# Substitutions in a minibinder against an actinomycete CBS domain protein

Target, a CBS domain protein from Actinomycetes: MTEQPATLLPPDPAVVGRTLAGRTVADAMLHHPKVHDHTVSVAELQDLFLNVHVHAALIVDPARRLLTIVERADLTSAAPSPAHALGRLDGRTTHPTADLVEVWGLMVDQGRRRLAVVDDSGTLLGLLALKRSRLGFCSDAGVLARRRERRGEQPSA

Starting minibinder, 84 residues: NSKEKEEEFKKKVKKILKKNIFGSEEYDKRMDEVFELVIEYLKKSGSEFYKKLYKIYIILDNYDDFEDYKSPEELTKEILEVLK

Here is the predicted structure of the unmutated complex.
């Protein structure tokens, strides 16, 4: 009788596509991803990746130019190497002006959950984060809302 | 019947999460398994259990984007707390 439970099911991919239409990567990216400098250790990244929310470590220089991206799979080699040497940029970046629907389709088809967003100078601008459902992107507003809900038992100033 | 489905779901989730965690990639696969289980039970559940399932859906669909949690144990605890 009540249809509210059915309306909470994941949306149709076609509906998601229409919601994303006309937007760019910059419109959907997270603006404040954590970054690391080139001295971050393999052990530190191994610990970081135990957190299921982290799929990529972004390594930048002091000017926030993106030097490399280390993903979980890069660490399974177990070779003794500096952490930044285990990453790569190829296939792991996108541009802020790229068409969001096209990038969404590529990420779904390729099984990619994260793309670093860099400009023509290589400056890190953000992180495009595909939801686990693949039905859209996590937003700064959504992050803050989830964090506030989680802290609702102990709000602070 | 709704309670029966909820207990069934809880047992399956605990079985998935109970394991020897071996590397972050394997743990992410287990979160995918939990996520698919949530979707399955959302399609089958009555209204009383549905709110808990939807909360877990939101936790897994959105929450895994951030570095606020440091361990699989913290996420596991959050999921199980919803089921209480």

The site combines the target's N-terminal stretch (P5, L8, P10), a surface around L30, K34 and H53, and basic side chains including R114, K131, R132 and R150. The binder meets it with helices 2 and 3 and the loop after helix 3.

All structures and binding effects described here are computed by a predictive model, and none is measured. Each design is compared with the parent sequence, the best one up to that point. Substitutions always refer to the binder.

## The binder's loops and helix 4

With E67I, computed binding goes up. The loop glutamate forms a salt bridge with target K34, whereas isoleucine lies against target V143, taking over a contact from binder F66. Binder N62 also reaches target K131, and binder D65 engages target H53 and the H55 backbone. A hydrophobic contact and the rearranged neighbours apparently outweigh the lost ion pair. E67I enters the parent sequence.

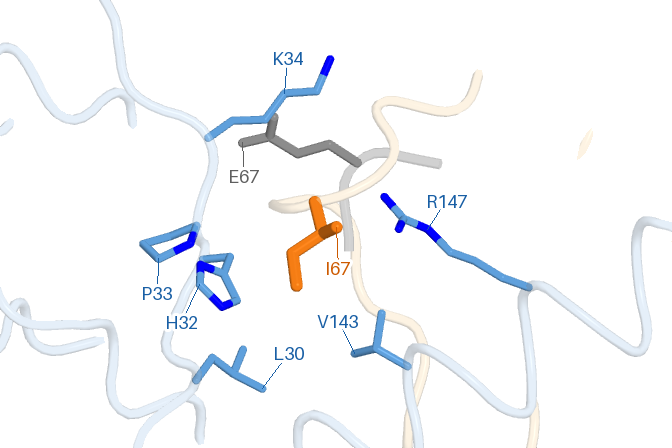
E67I near target L30, K34 and V143, with the old binder overlaid on the new pose (old side chain gray, new orange, target residues blue). Throughout, dashed lines are the polar contacts of just the one model drawn; the description keeps to bonds found in a majority of the models.

S45A also comes out ahead in the prediction. Neither side chain at this loop position touches the target consistently, so the effect is probably indirect. The binder repositions: its S24 gives up hydrogen bonds to the backbone of target F49 and V52, its I59 meets target R146, and its F66 regains target V143 and bonds through its backbone to target R147. S45A is retained.

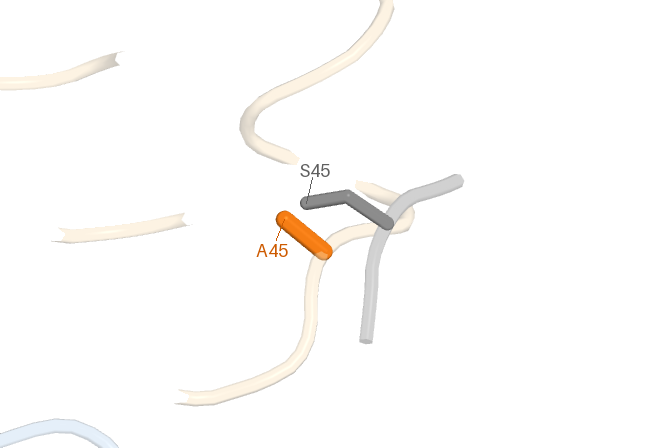
S45A, with no target residue near enough to be drawn.

Y69N leaves predicted binding essentially unchanged. The loop tyrosine hydrogen-bonds to target R146 and rests against R150, while asparagine finds no stable partner. The pose moves, and binder F66 leaves target L30 and V143. These losses do not explain the neutral result, but the tyrosine seems dispensable in this arrangement. The parent sequence stays as it is.

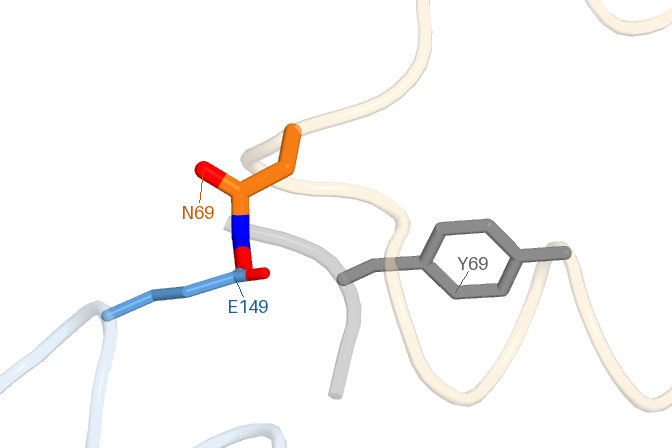
Y69N near target E149, with the old binder overlaid on the new pose.

E78A lowers predicted affinity sharply. From helix 4, the glutamate forms salt bridges with target R146 and R150, which alanine cannot do. The binder shifts, separating its I59, Y63 and D65 from target R146, H53 and V54, respectively. Charge pairing with the arginine-rich target helix probably steadies this pose, and E78 is kept.

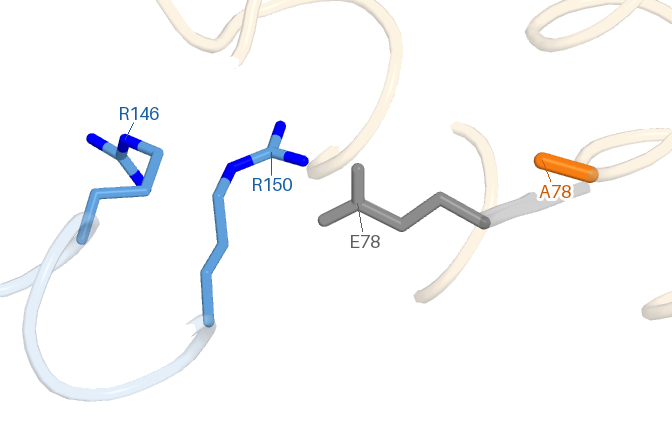
E78A beside target R146 and R150.

## Helix 3 and its flanks

For D61Y/D64T, computed binding falls steeply, and no reliable placement of the binder emerges. In the parent sequence, D61 of helix 3 lies against target K131 and hydrogen-bonds to the R132 and S133 backbone and the S133 side chain. D64, in the following loop, forms salt bridges with target R113 and R114. Both carboxylates are removed from a basic surface at once, so this design alone cannot apportion the loss. It is discarded.

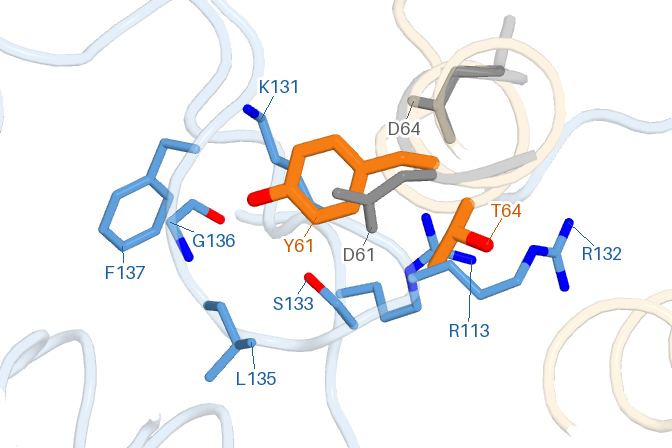
D61Y/D64T overlaid on the earlier pose, near target R113, K131, R132 and S133.

L60Q comes out far behind in the prediction. This helix 3 position bonds to target R132 through its backbone, and glutamine preserves that bond. The pose nevertheless changes: binder I59 loses target R146, and binder F66 trades target L30 and V143 for K34 and A56. Leucine may support the binder's own packing in a way that a polar amide cannot, and it stays.

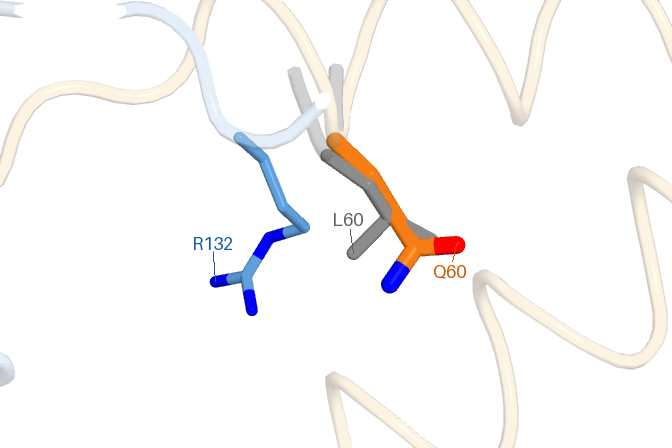
L60Q beside target R132.

Predicted binding is greatly reduced by Y63K. The tyrosine, just past helix 3, rests against target H53, but with lysine the model cannot place the binder with confidence. Losing the ring and adding positive charge near target K131, R132 and R146 could both contribute. Y63 remains.

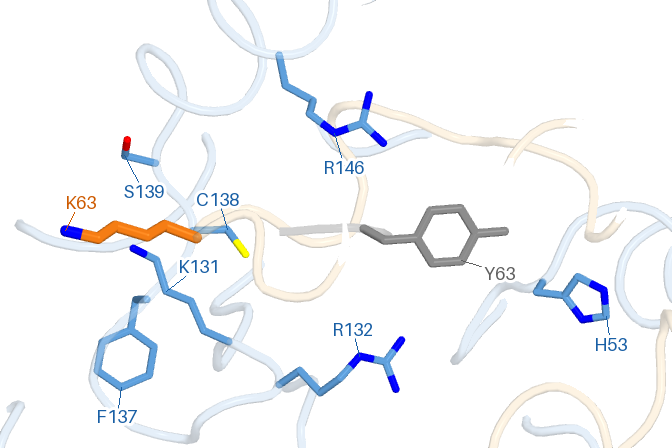
Y63K overlaid on the earlier pose, near target H53, K131, R132 and R146.

M31Y/Y50L gives lower predicted affinity. In helix 2, methionine only grazes target R132, and the new tyrosine reaches target H53 as binder Y63 loses it. In helix 3, leucine keeps the tyrosine's contact with target L8 but not with Q4. Binder F66 also parts from target V143. Competition for H53 and thinner coverage of the target's N-terminus are both plausible causes, and neither substitution is adopted.

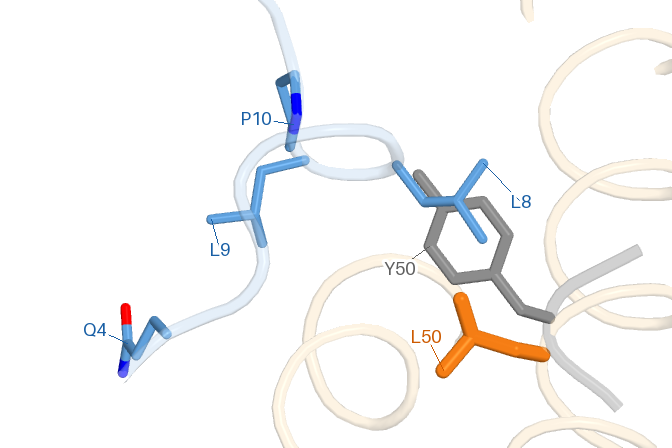
Y50L near target Q4, L8, L9 and P10.

A45Q sends computed binding down by a wide margin and leaves the pose uncertain. Alanine here has no persistent target contact, so no lost interaction accounts for the result. With alanine ahead of both serine and glutamine, the loop before helix 3 may prefer a small, nonpolar side chain for its own conformation. A45 stays.

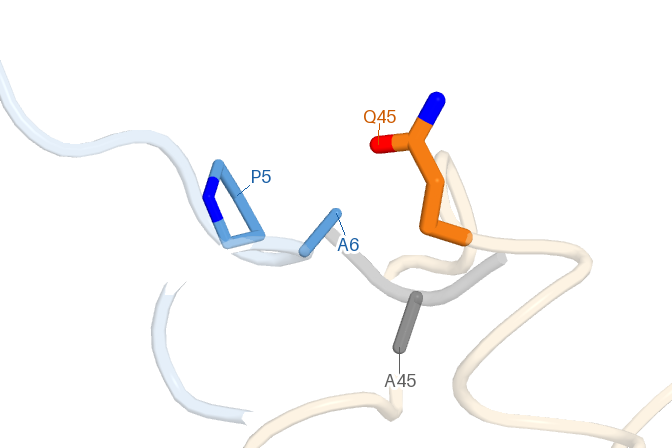
A45Q near target P5 and A6.

With Y54V, predicted binding is reduced. Both side chains touch target L8, but further along helix 3, binder D61 loses its backbone-to-backbone hydrogen bond with target R132. Valine offers less surface than tyrosine and is a poor helix former, either of which might loosen the seating of this helix. The tyrosine is retained.

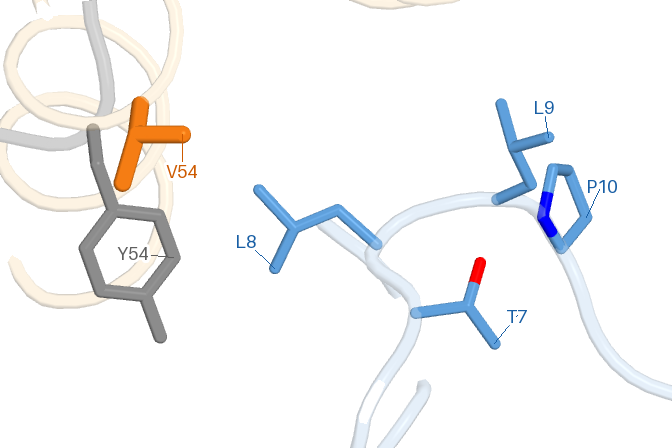
Y54V beside target T7, L8, L9 and P10.

## The acidic loop and the edges of the interface

M31W/F66S is about level with the parent sequence in the prediction. Tryptophan, like methionine, only brushes target R132. The loop phenylalanine sits among target L30, L127, A129, C138 and V143, whereas serine lies against target R114. As the pose adjusts, binder I67 moves from target R146 onto L30 and V143, which may compensate for the missing ring. The pair is not carried forward.

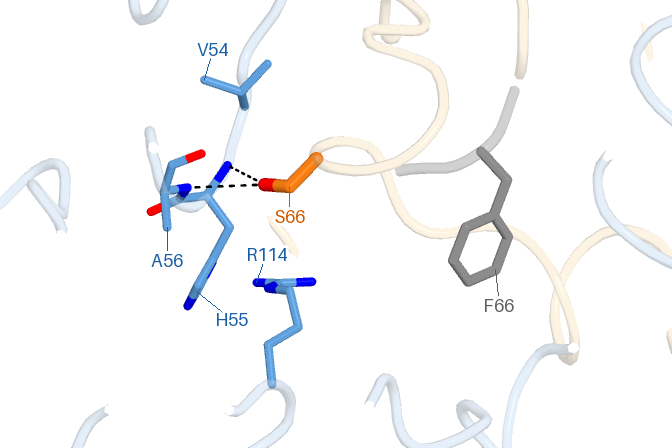
F66S near target V54, H55, A56 and R114, with the old binder overlaid on the new pose.

On its own, D64T makes computed binding go down. The aspartate's salt bridges with target R113 and R114 give way to glancing contacts with R114 and nearby residues such as L30 and V143. The binder moves, and its F66 slides from target L30 and V143 to A56 and L58. The lost charge is a likely cause. The drop is milder than for D61Y/D64T, suggesting that D61Y adds harm of its own. D64 is kept.

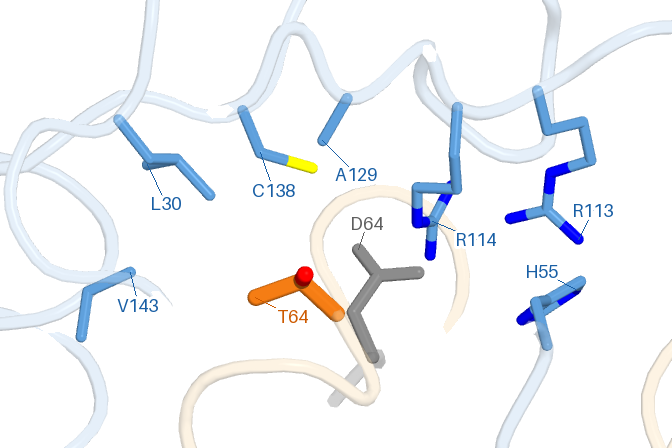
D64T near target L30, R113, R114 and V143.

Predicted affinity is much lower for D61W/Y63T, which yields no dependable pose. Tryptophan cannot reproduce the aspartate's side-chain hydrogen bonds at target R132 and S133, and threonine lacks the ring that lies against target H53. Earlier designs implicate both positions, but their shares here cannot be separated. Both parent residues remain.

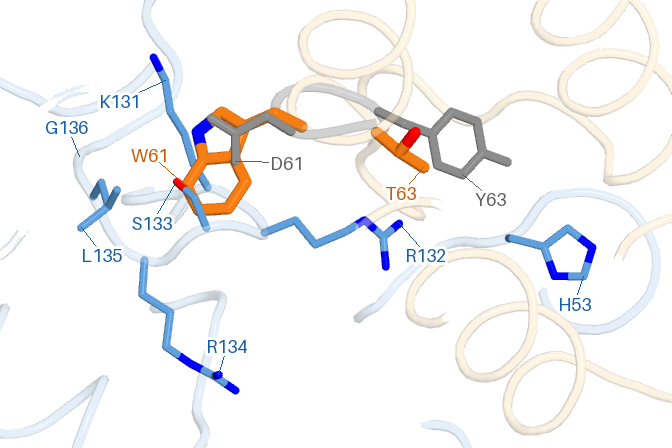
D61W/Y63T overlaid on the earlier pose, near target H53, K131, R132 and S133.

D64Y falls far behind in the prediction, with the binder's placement again unresolved. Like threonine, tyrosine gives up the charge that pairs with target R113 and R114. Its bulk may also crowd the loop, which would account for the larger penalty. The aspartate stays.

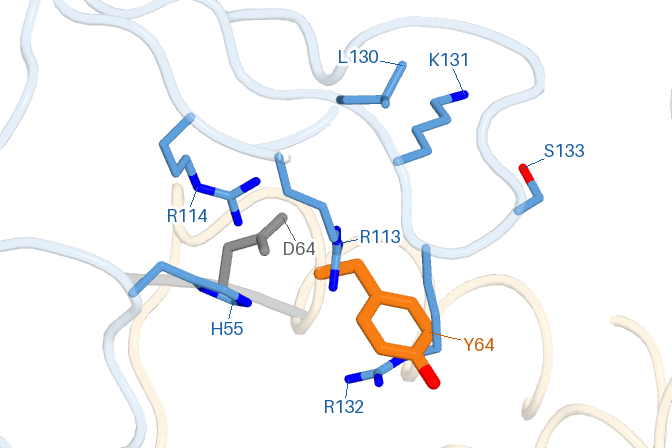
D64Y overlaid on the earlier pose, near target H55, R113, R114 and K131.

With S24P/F66E, predicted binding is improved. In helix 2, proline rests against target R72, which serine only skims. Glutamate leaves most of the phenylalanine's hydrophobic partners, although it still touches target L127. It forms a salt bridge with target R114, hydrogen-bonds to the H55 and A56 backbone, and pairs backbone to backbone with K34. In the altered pose, binder D28 bonds to target H53 and binder D64 meets target V143. The carboxylate appears well suited to these backbone groups and the arginine, but neither substitution is tested alone, so the credit is shared. Both join the parent sequence.

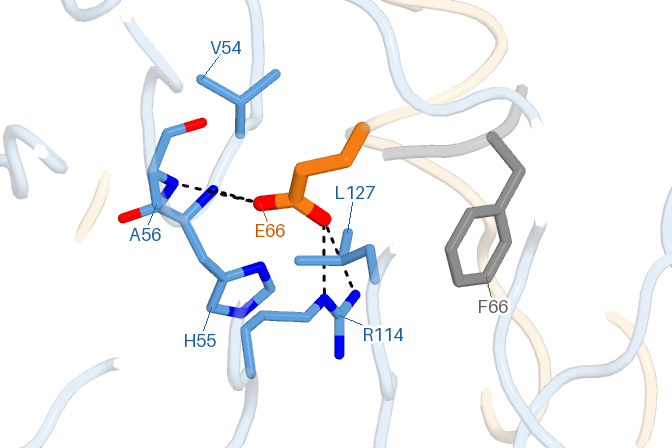
F66E near target V54, H55, A56, R114 and L127, with the old binder overlaid on the new pose.

K51E results in lower predicted affinity. The helix 3 lysine makes only marginal contact with target Q4, and glutamate makes none that persists, so the contacts say little about the cause. Added negative charge evidently does not help everywhere, and K51 is kept.

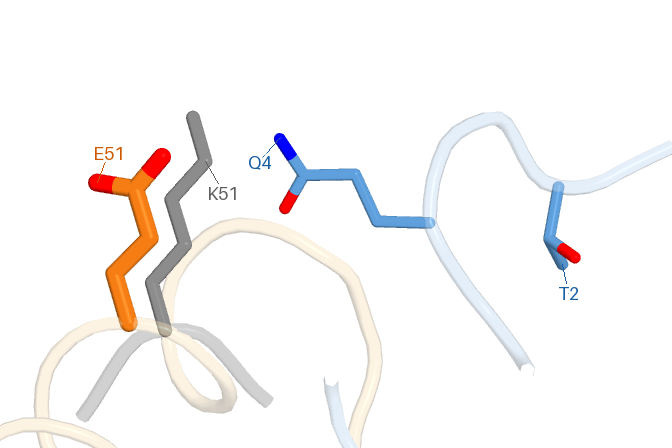
K51E near target T2 and Q4.

## What the target wants from a binder

The best design overall is S24P/S45A/F66E/E67I, which has a confidently modelled interface and is far ahead of the start in predicted binding.

Final sequence: NSKEKEEEFKKKVKKILKKNIFGPEEYDKRMDEVFELVIEYLKKAGSEFYKKLYKIYIILDNYDDEIDYKSPEELTKEILEVLK

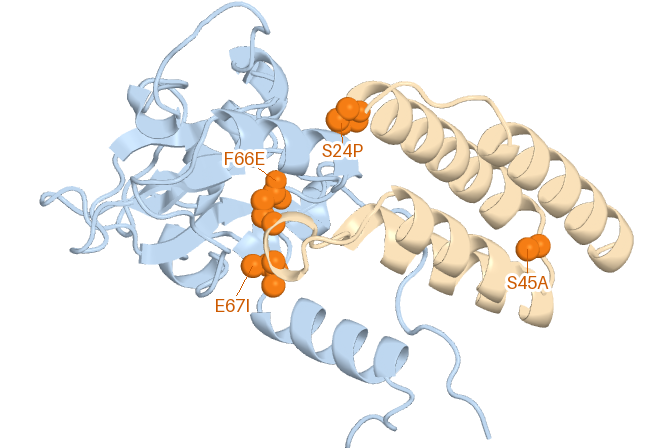
The final complex, with the target pale blue, the binder pale orange and side chains that differ from the start as orange spheres.

The predictions favor carboxylates placed against the target's basic residues and backbone. Binder D61 holds the target K131–S133 loop, with binder D32 pairing with target R132. Binder D65 and E66 engage target R114 and H55. Binder D64 is preferred to both replacements tried, and in the final pose it pairs with target R146 and R150, while binder D68 pairs with target R147 and R150. Binder E78 matters in an earlier pose, although it is not among the final contacts.

Around these charges, the predictions favor nonpolar and aromatic surfaces: binder I67 on target L30, P33 and V143, binder Y63 on target H53, and binder Y54 and Y57 along the target's N-terminal stretch. Binder P24 on target R72 is supported only together with E66. Alanine at binder position 45 and leucine at 60 seem to help indirectly.

The predictions argue against bulky aromatics at binder positions 61 and 64, lysine at 63, glutamine at 45 or 60, valine at 54, glutamate at 51, and removing the charge at 64 or 78.